The target was an AAA domain-containing protein from Archaea, and the sequence used may cover only one of its domains.

Target sequence: MWYYYVFAKLAEAPTLARSYTETEGKKLKYRTVYIKLEKYVNDFLVGNTENRLIVLPGLRGVGKTTVIFQIYEYLLHQKKVAQDRILYFSTDELKAYLDGRIVDAINIFIQEVHRTSLVNLDREVFILIDEAHFDKEWAQAAKIVFDQTKKAFLIVTRSLALNLELSMDVARRAKRGVMFPMNFSEYLL

Starting minibinder, 67 residues: MVEFILVARDHIVVVFDLGNGKIKKIPIPFSYLNKYDKLARRQARKLIKKESKAMRRKLKKVVKMFQ

Structure prediction before any mutation:
Amino acid sequence: MWYYYVFAKLAEAPTLARSYTETEGKKLKYRTVYIKLEKYVNDFLVGNTENRLIVLPGLRGVGKTTVIFQIYEYLLHQKKVAQDRILYFSTDELKAYLDGRIVDAINIFIQEVHRTSLVNLDREVFILIDEAHFDKEWAQAAKIVFDQTKKAFLIVTRSLALNLELSMDVARRAKRGVMFPMNFSEYLL
Amino acid sequence: MVEFILVARDHIVVVFDLGNGKIKKIPIPFSYLNKYDKLARRQARKLIKKESKAMRRKLKKVVKMFQ
Repeated sequence: MWYYYVFAKLAEAPTLARSYTETEGKKLKYRTVYIKLEKYVNDFLVGNTENRLIVLPGLRGVGKTTVIFQIYEYLLHQKKVAQDRILYFSTDELKAYLDGRIVDAINIFIQEVHRTSLVNLDREVFILIDEAHFDKEWAQAAKIVFDQTKKAFLIVTRSLALNLELSMDVARRAKRGVMFPMNFSEYLL
Repeated sequence: MVEFILVARDHIVVVFDLGNGKIKKIPIPFSYLNKYDKLARRQARKLIKKESKAMRRKLKKVVKMFQ
């Protein structure tokens, strides 16, 4: 089940990324964040691994996910990174489908897709994690990866502690608030 | 606004966009993030108090995120 899940995420990612970037690619505000992330990706690819774990805060919604998929498209199409070296998953889906942890998905990716361990990883991989706050141990998982290898580049989105709207949504949780997938995410910017 | 957070080996860097092309980077050692250590909590509070009131609220949230 874990093996199938990870391989399915690798296979579906190009189509999912194109879907997001075709409709959202020109948002000016997220373009600035994208350009800075593009720089960090390029630094990583030429061996400057200082900035290989990045947390994106903000509202729930399409803005952060769109930036992640803009990076995905850049990696796949412009930098020609192999599809099986770029993992995207939503932590919400991971919890719902497998009751899984971020660390488990990463370990399966490294062990089963690349037949290695984090400490022995000798090729660059990119791990793009959406909605990490659904895993209470997300920070520990990300730090373990950071400490064990310089060959993994991580972008993690997380919205709870840095967004006032998320705090209000948490307070009103009875039947989980409806997501507002419009331009509402720009409201606090 | 917190634009993003860079995570390094022994610290994080909170990156603020101040507008007009100005960026502020605030490093916070991981040693300040241990919520069970009285000295660490004191050091984190001192670091946060150096900043404007608006930035303090956002820094407190970031610290809590990593505790």

The site centred on a target strand, L53 to P57, which paired with the binder's first strand through backbone hydrogen bonds. Nearby target helices presented K36, Y40, W138, K143 and F146. All structures and outcomes described here were computed, and only experiments could confirm the predicted effects on binding. Each design was made from, and compared with, the best one so far, called the baseline.

## Design 1: A8->K

Lysine replaced binder A8, a loop residue that grazed target K143 and F146. The design was inferior by the score, and the starting sequence remained the baseline. The variant could not be placed reliably on the target, so no contacts were available to explain the result.

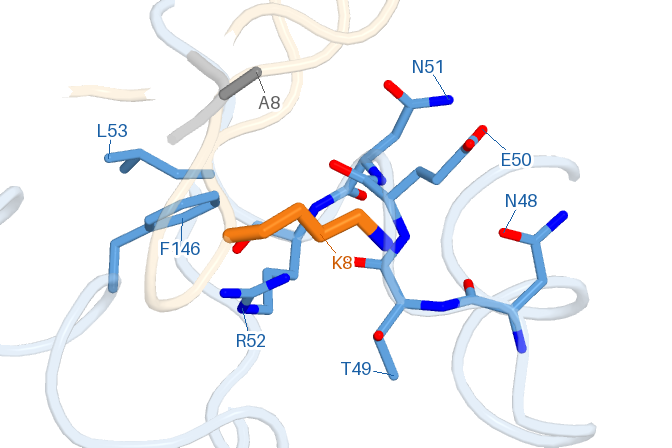
A8->K laid onto the earlier pose near target E50, N51 and F146, with the old side chain gray, the new one orange and target residues blue. These views use one predicted model apiece and draw its polar contacts as dashes; the text counts only contacts that most of the models share.

## Design 2: K61->L

K61, in the binder's second helix, made only glancing contact with target L162 and L164. Substituting leucine gave a far superior score, and this design became the baseline. The pose shifted, and L61 rested against target L160 and L164. A nonpolar side chain probably suited this leucine-rich patch better than a charged one.

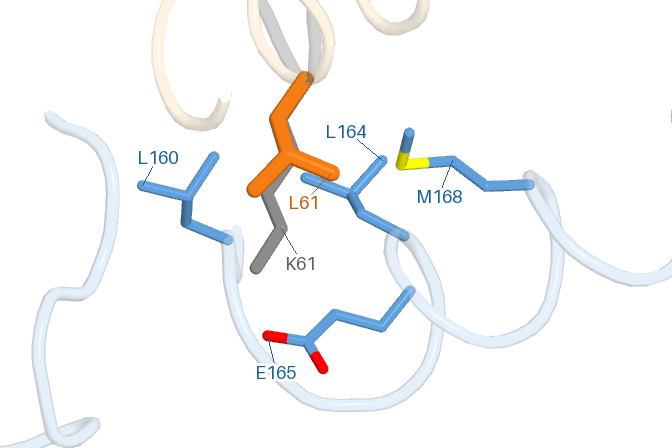
K61->L with target L160, L164, E165 and M168, the old binder laid onto the new pose.

## Design 3: Y36->N/F66->V

Binder loop residue Y36 had no consistent target partner, whereas F66 in the second helix lay against target W138. The double substitution was far inferior by the score and was dropped. In a shifted pose, N36 still lacked a partner, V66 only brushed target F184, and binder M65 also left W138. Losing the aromatic contact was a plausible cause, although neither substitution was tested alone.

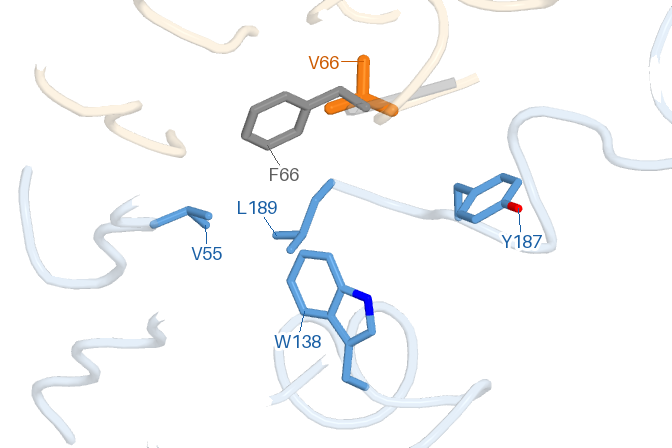
F66->V with target V55, W138, Y187 and L189.

## Design 4: I5->Q

Glutamine replaced I5 in the binder's first strand, which hydrogen-bonded backbone to backbone with target V55 and also sat against it. By the score, the result was far inferior, leaving the baseline unchanged. No dependable pose emerged. Glutamine may have been too polar, and it lacks the beta branching that favors strands.

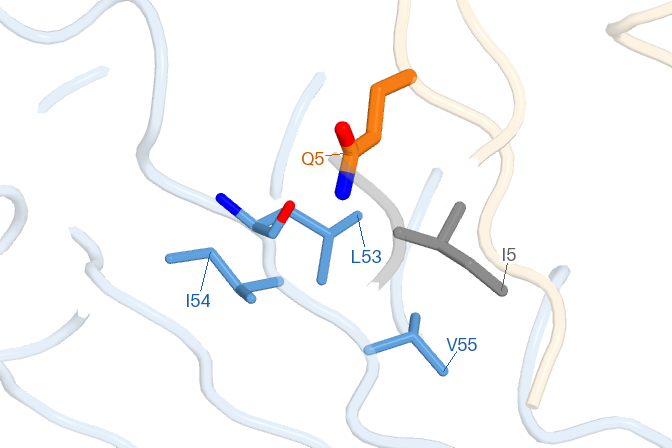
I5->Q laid onto the earlier pose, with target L53, I54 and V55.

## Design 5: E3->K

This substitution reversed the charge of E3, a binder first-strand residue that touched target V33 and formed a salt bridge with target K36. The design scored as far inferior and was not kept. K3 contacted target T32 and V33, but the bridge was gone, and binder L61 lost target L160. Putting a positive charge near K36 probably turned attraction into repulsion.

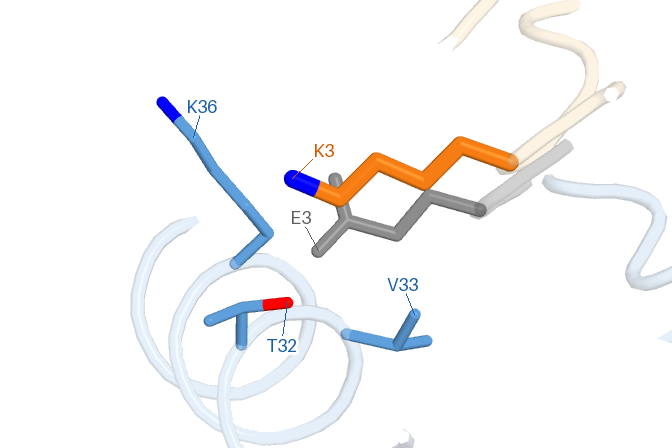
E3->K with target T32, V33 and K36.

## Design 6: F4->L

Next along the binder strand, F4 lay against target K36, Y40 and I54. Leucine proved superior by the score and entered the baseline. The pose shifted, with L4 retaining K36 and I54 but not Y40. The smaller side chain may have let the strand settle more comfortably, though the contacts alone did not explain the gain.

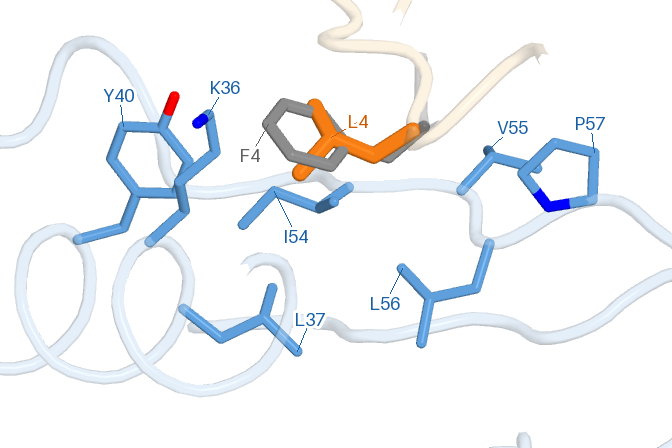
F4->L with target residues including K36, Y40 and I54.

## Design 7: V7->L

Binder V7, also in the first strand, met target L53 through both a backbone hydrogen bond and nonpolar contact. The leucine variant was inferior by the score, so valine stayed. L7 kept both interactions and reached target F146, but binder L6 lost target I54. The longer side chain may have disturbed its neighbor's fit.

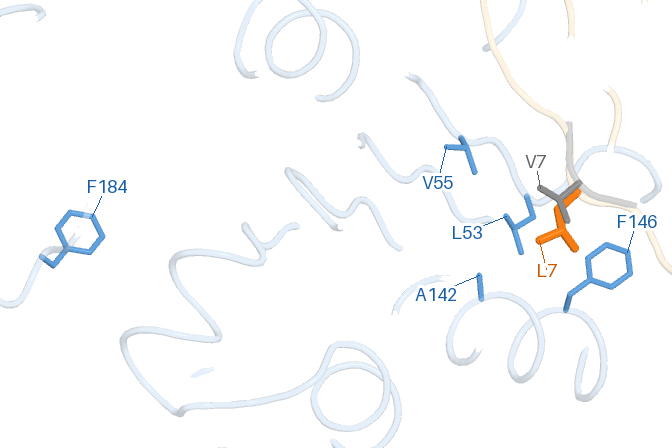
V7->L with target residues including L53, V55 and F146.

## Design 8: M65->F

Phenylalanine replaced M65, which projected from the binder's second helix among target W138, R158 and L160. The score placed this design as far inferior, and it was set aside. F65 kept those partners and added target P181. Contacts also appeared elsewhere, but binder I5, R9 and L61 lost interactions with target V55, K143 and L160, respectively. The rigid ring probably fitted only at a cost to the wider interface.

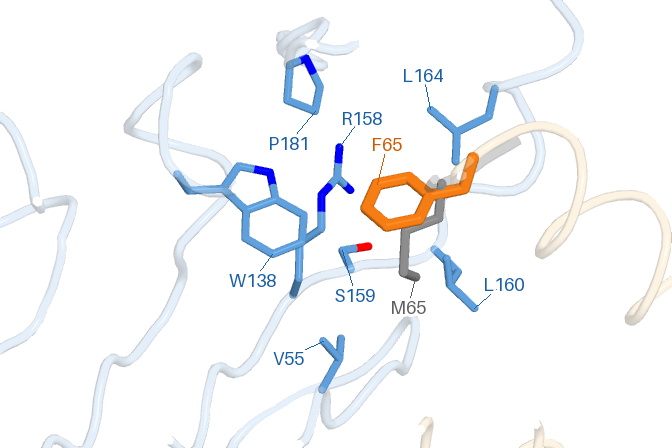
M65->F with target residues including W138, R158, L160 and P181.

## Design 9: R9->W

Binder loop residue R9 was linked to target K143 by a backbone hydrogen bond. With tryptophan there, the design was far inferior by the score, and arginine was retained. W9 leaned on target F146 but lacked the hydrogen bond, suggesting that aromatic contact was a poor exchange for that link.

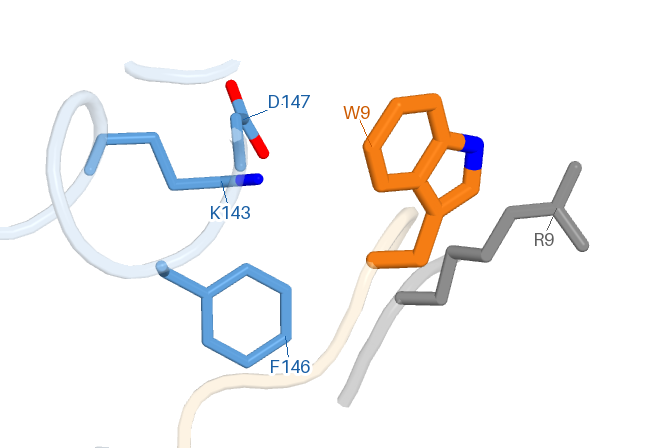
R9->W with target K143, F146 and D147.

## Design 10: L33->Y

Tyrosine replaced L33, a binder loop residue that only skimmed target S185. A far inferior score left the baseline as it was. Y33 found no lasting partner, the pose shifted, and binder L61 lost target L160. The local contacts did not explain so large an effect, which may have been indirect.

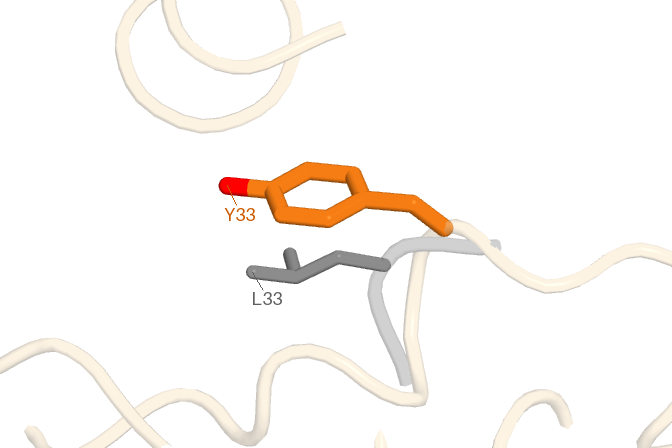
L33->Y, with no target residue close enough to be drawn.

## Design 11: A8->K/F30->L

Two binder loop residues changed together: A8, lightly touching target K143 and F146, and F30, lying against target K143, F184 and L188. The pair was superior by the score, and both were carried forward. K8 formed a salt bridge with target E50 and a hydrogen bond to target N51, while L30 kept only K143. Because A8->K alone had been inferior in the starting sequence, any benefit from lysine apparently depended on L30 or on the substitutions adopted in between.

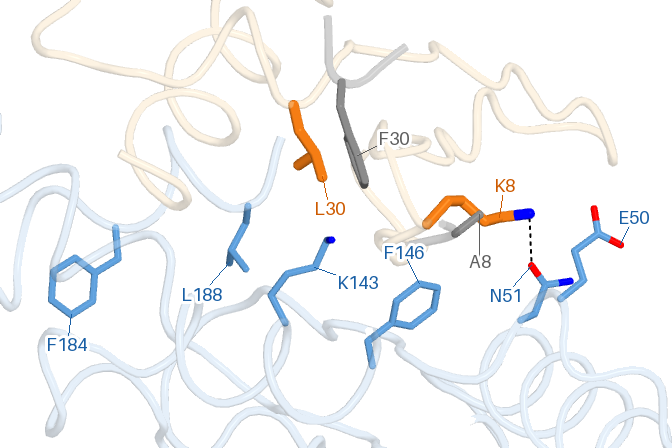
A8->K/F30->L with target E50, N51, K143, F146, F184 and L188.

## Design 12: E3->W/M65->L

In the baseline, binder E3 hydrogen-bonded to target T32, touched V33 and bridged to K36, while binder M65 contacted target W138, R158 and L160. Replacing both was far inferior by the score, and neither substitution was kept. In the shifted pose, W3 lay against target P57 and L160, and L65 no longer reached W138. Losing the polar interactions, the W138 contact or both could have been responsible.

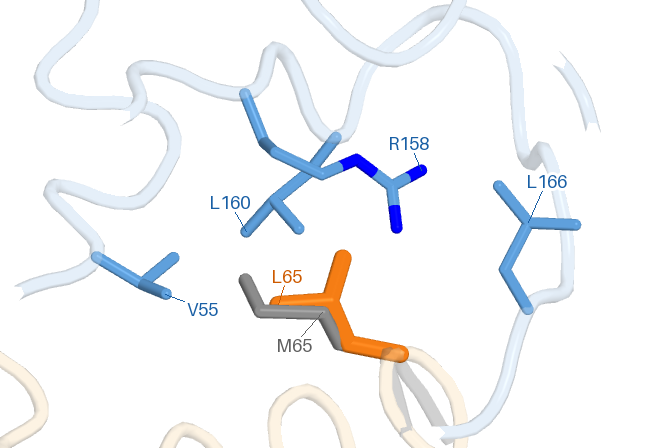
M65->L with target V55, R158, L160 and L166, the old binder laid onto the new pose.

## Design 13: I5->F

Binder I5, the strand partner of target V55, was changed to phenylalanine. This design was far inferior by the score and was discarded. F5 preserved the pairing and added target P57, but the pose shifted, and binder E3, L61 and M65 each lost a contact. Together with the glutamine variant, this suggested that the position needed isoleucine's compact, branched shape as well as its nonpolar character.

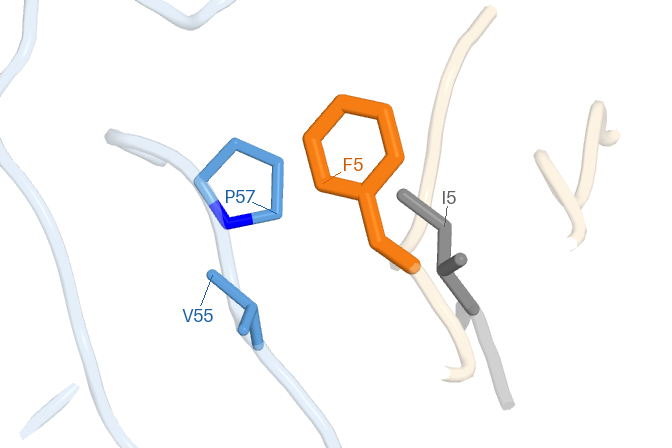
I5->F with target V55 and P57.

## Design 14: L6->I/F66->V

L6 in the binder's first strand nestled among target Y40, N51 and I54, and binder F66 met target W138. The combined substitutions gave a far inferior score, so the baseline stood. The pose was too uncertain to interpret. Both designs containing F66->V had fared badly, which cast suspicion on it without separating its effect from that of L6->I.

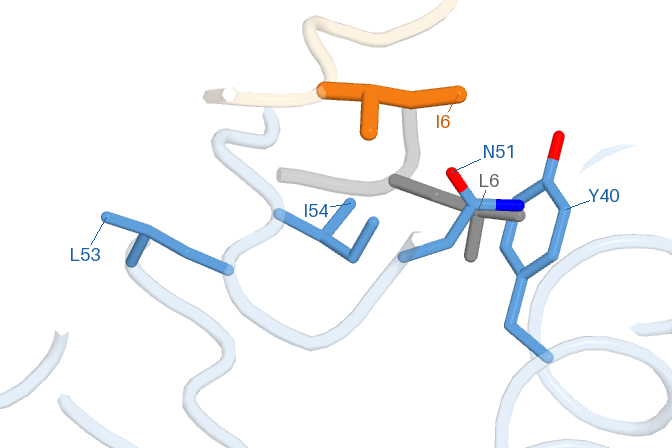
L6->I with target Y40, N51, L53 and I54.

## Design 15: I23->E

Glutamate replaced I23, which sat in the binder's third strand just within reach of target K36. Superior by the score, this design became the baseline. E23 formed a salt bridge with K36, probably helping by giving that lysine a second acidic partner alongside binder E3.

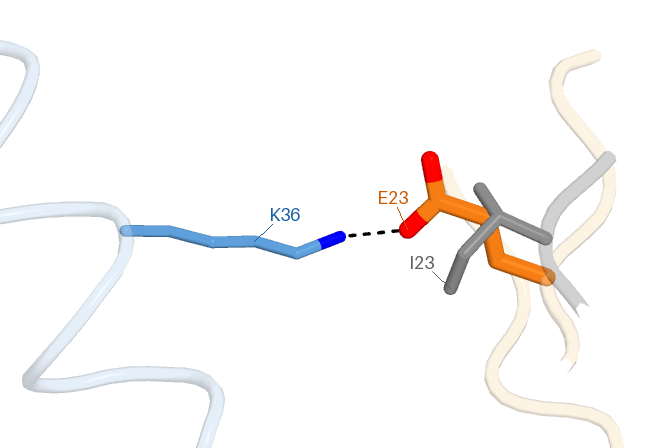
I23->E with target K36.

## Design 16: L6->E

Binder L6, still in contact with target Y40, N51 and I54, was changed to glutamate. The score was inferior, and leucine was retained. E6 hydrogen-bonded to Y40 and stayed against Y40 and I54, but lost N51. The new bond may not have repaid the cost of partly burying a charge.

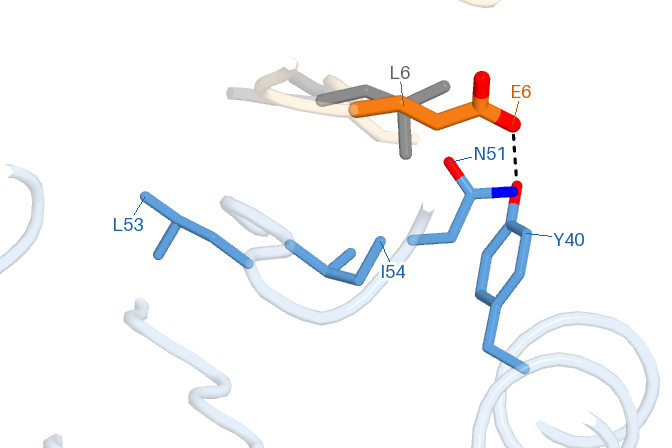
L6->E with target Y40, N51, L53 and I54.

## The best design and what the target favored

Design 15 was the best overall, combining F4->L/A8->K/I23->E/F30->L/K61->L. It was far superior to the start by the score, and its interface was predicted with confidence.

Final sequence: MVELILVKRDHIVVVFDLGNGKEKKIPIPLSYLNKYDKLARRQARKLIKKESKAMRRKLKLVVKMFQ

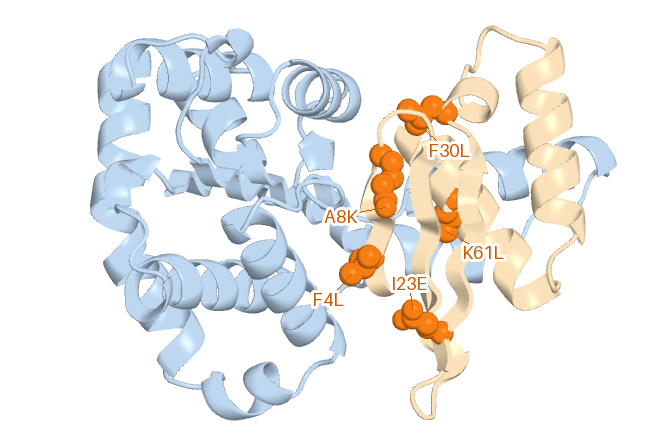
The whole final complex, with the target pale blue, the binder pale orange and side chains that differ from the start as orange spheres.

The predictions favored a binder strand paired with target L53 and V55 and carrying moderately sized nonpolar side chains: L4, I5, L6 and V7. They also favored acidic residues at binder positions 3 and 23, facing target K36. In the loop after the first strand, binder K8 hydrogen-bonded to target N51, although its value depended on context, and binder R9 kept a backbone link to target K143.

On the binder's second helix, the preferred arrangement was leucine at 61 against target L160 and A161, flexible methionine at 65 among target W138, R158 and L160, and probably an aromatic ring at 66 against W138. The predictions argued against a positive charge at binder position 3, polar side chains at 5 or 6, and added bulk at 5, 7, 9, 33 or 65, where any new contacts came with the loss of established ones.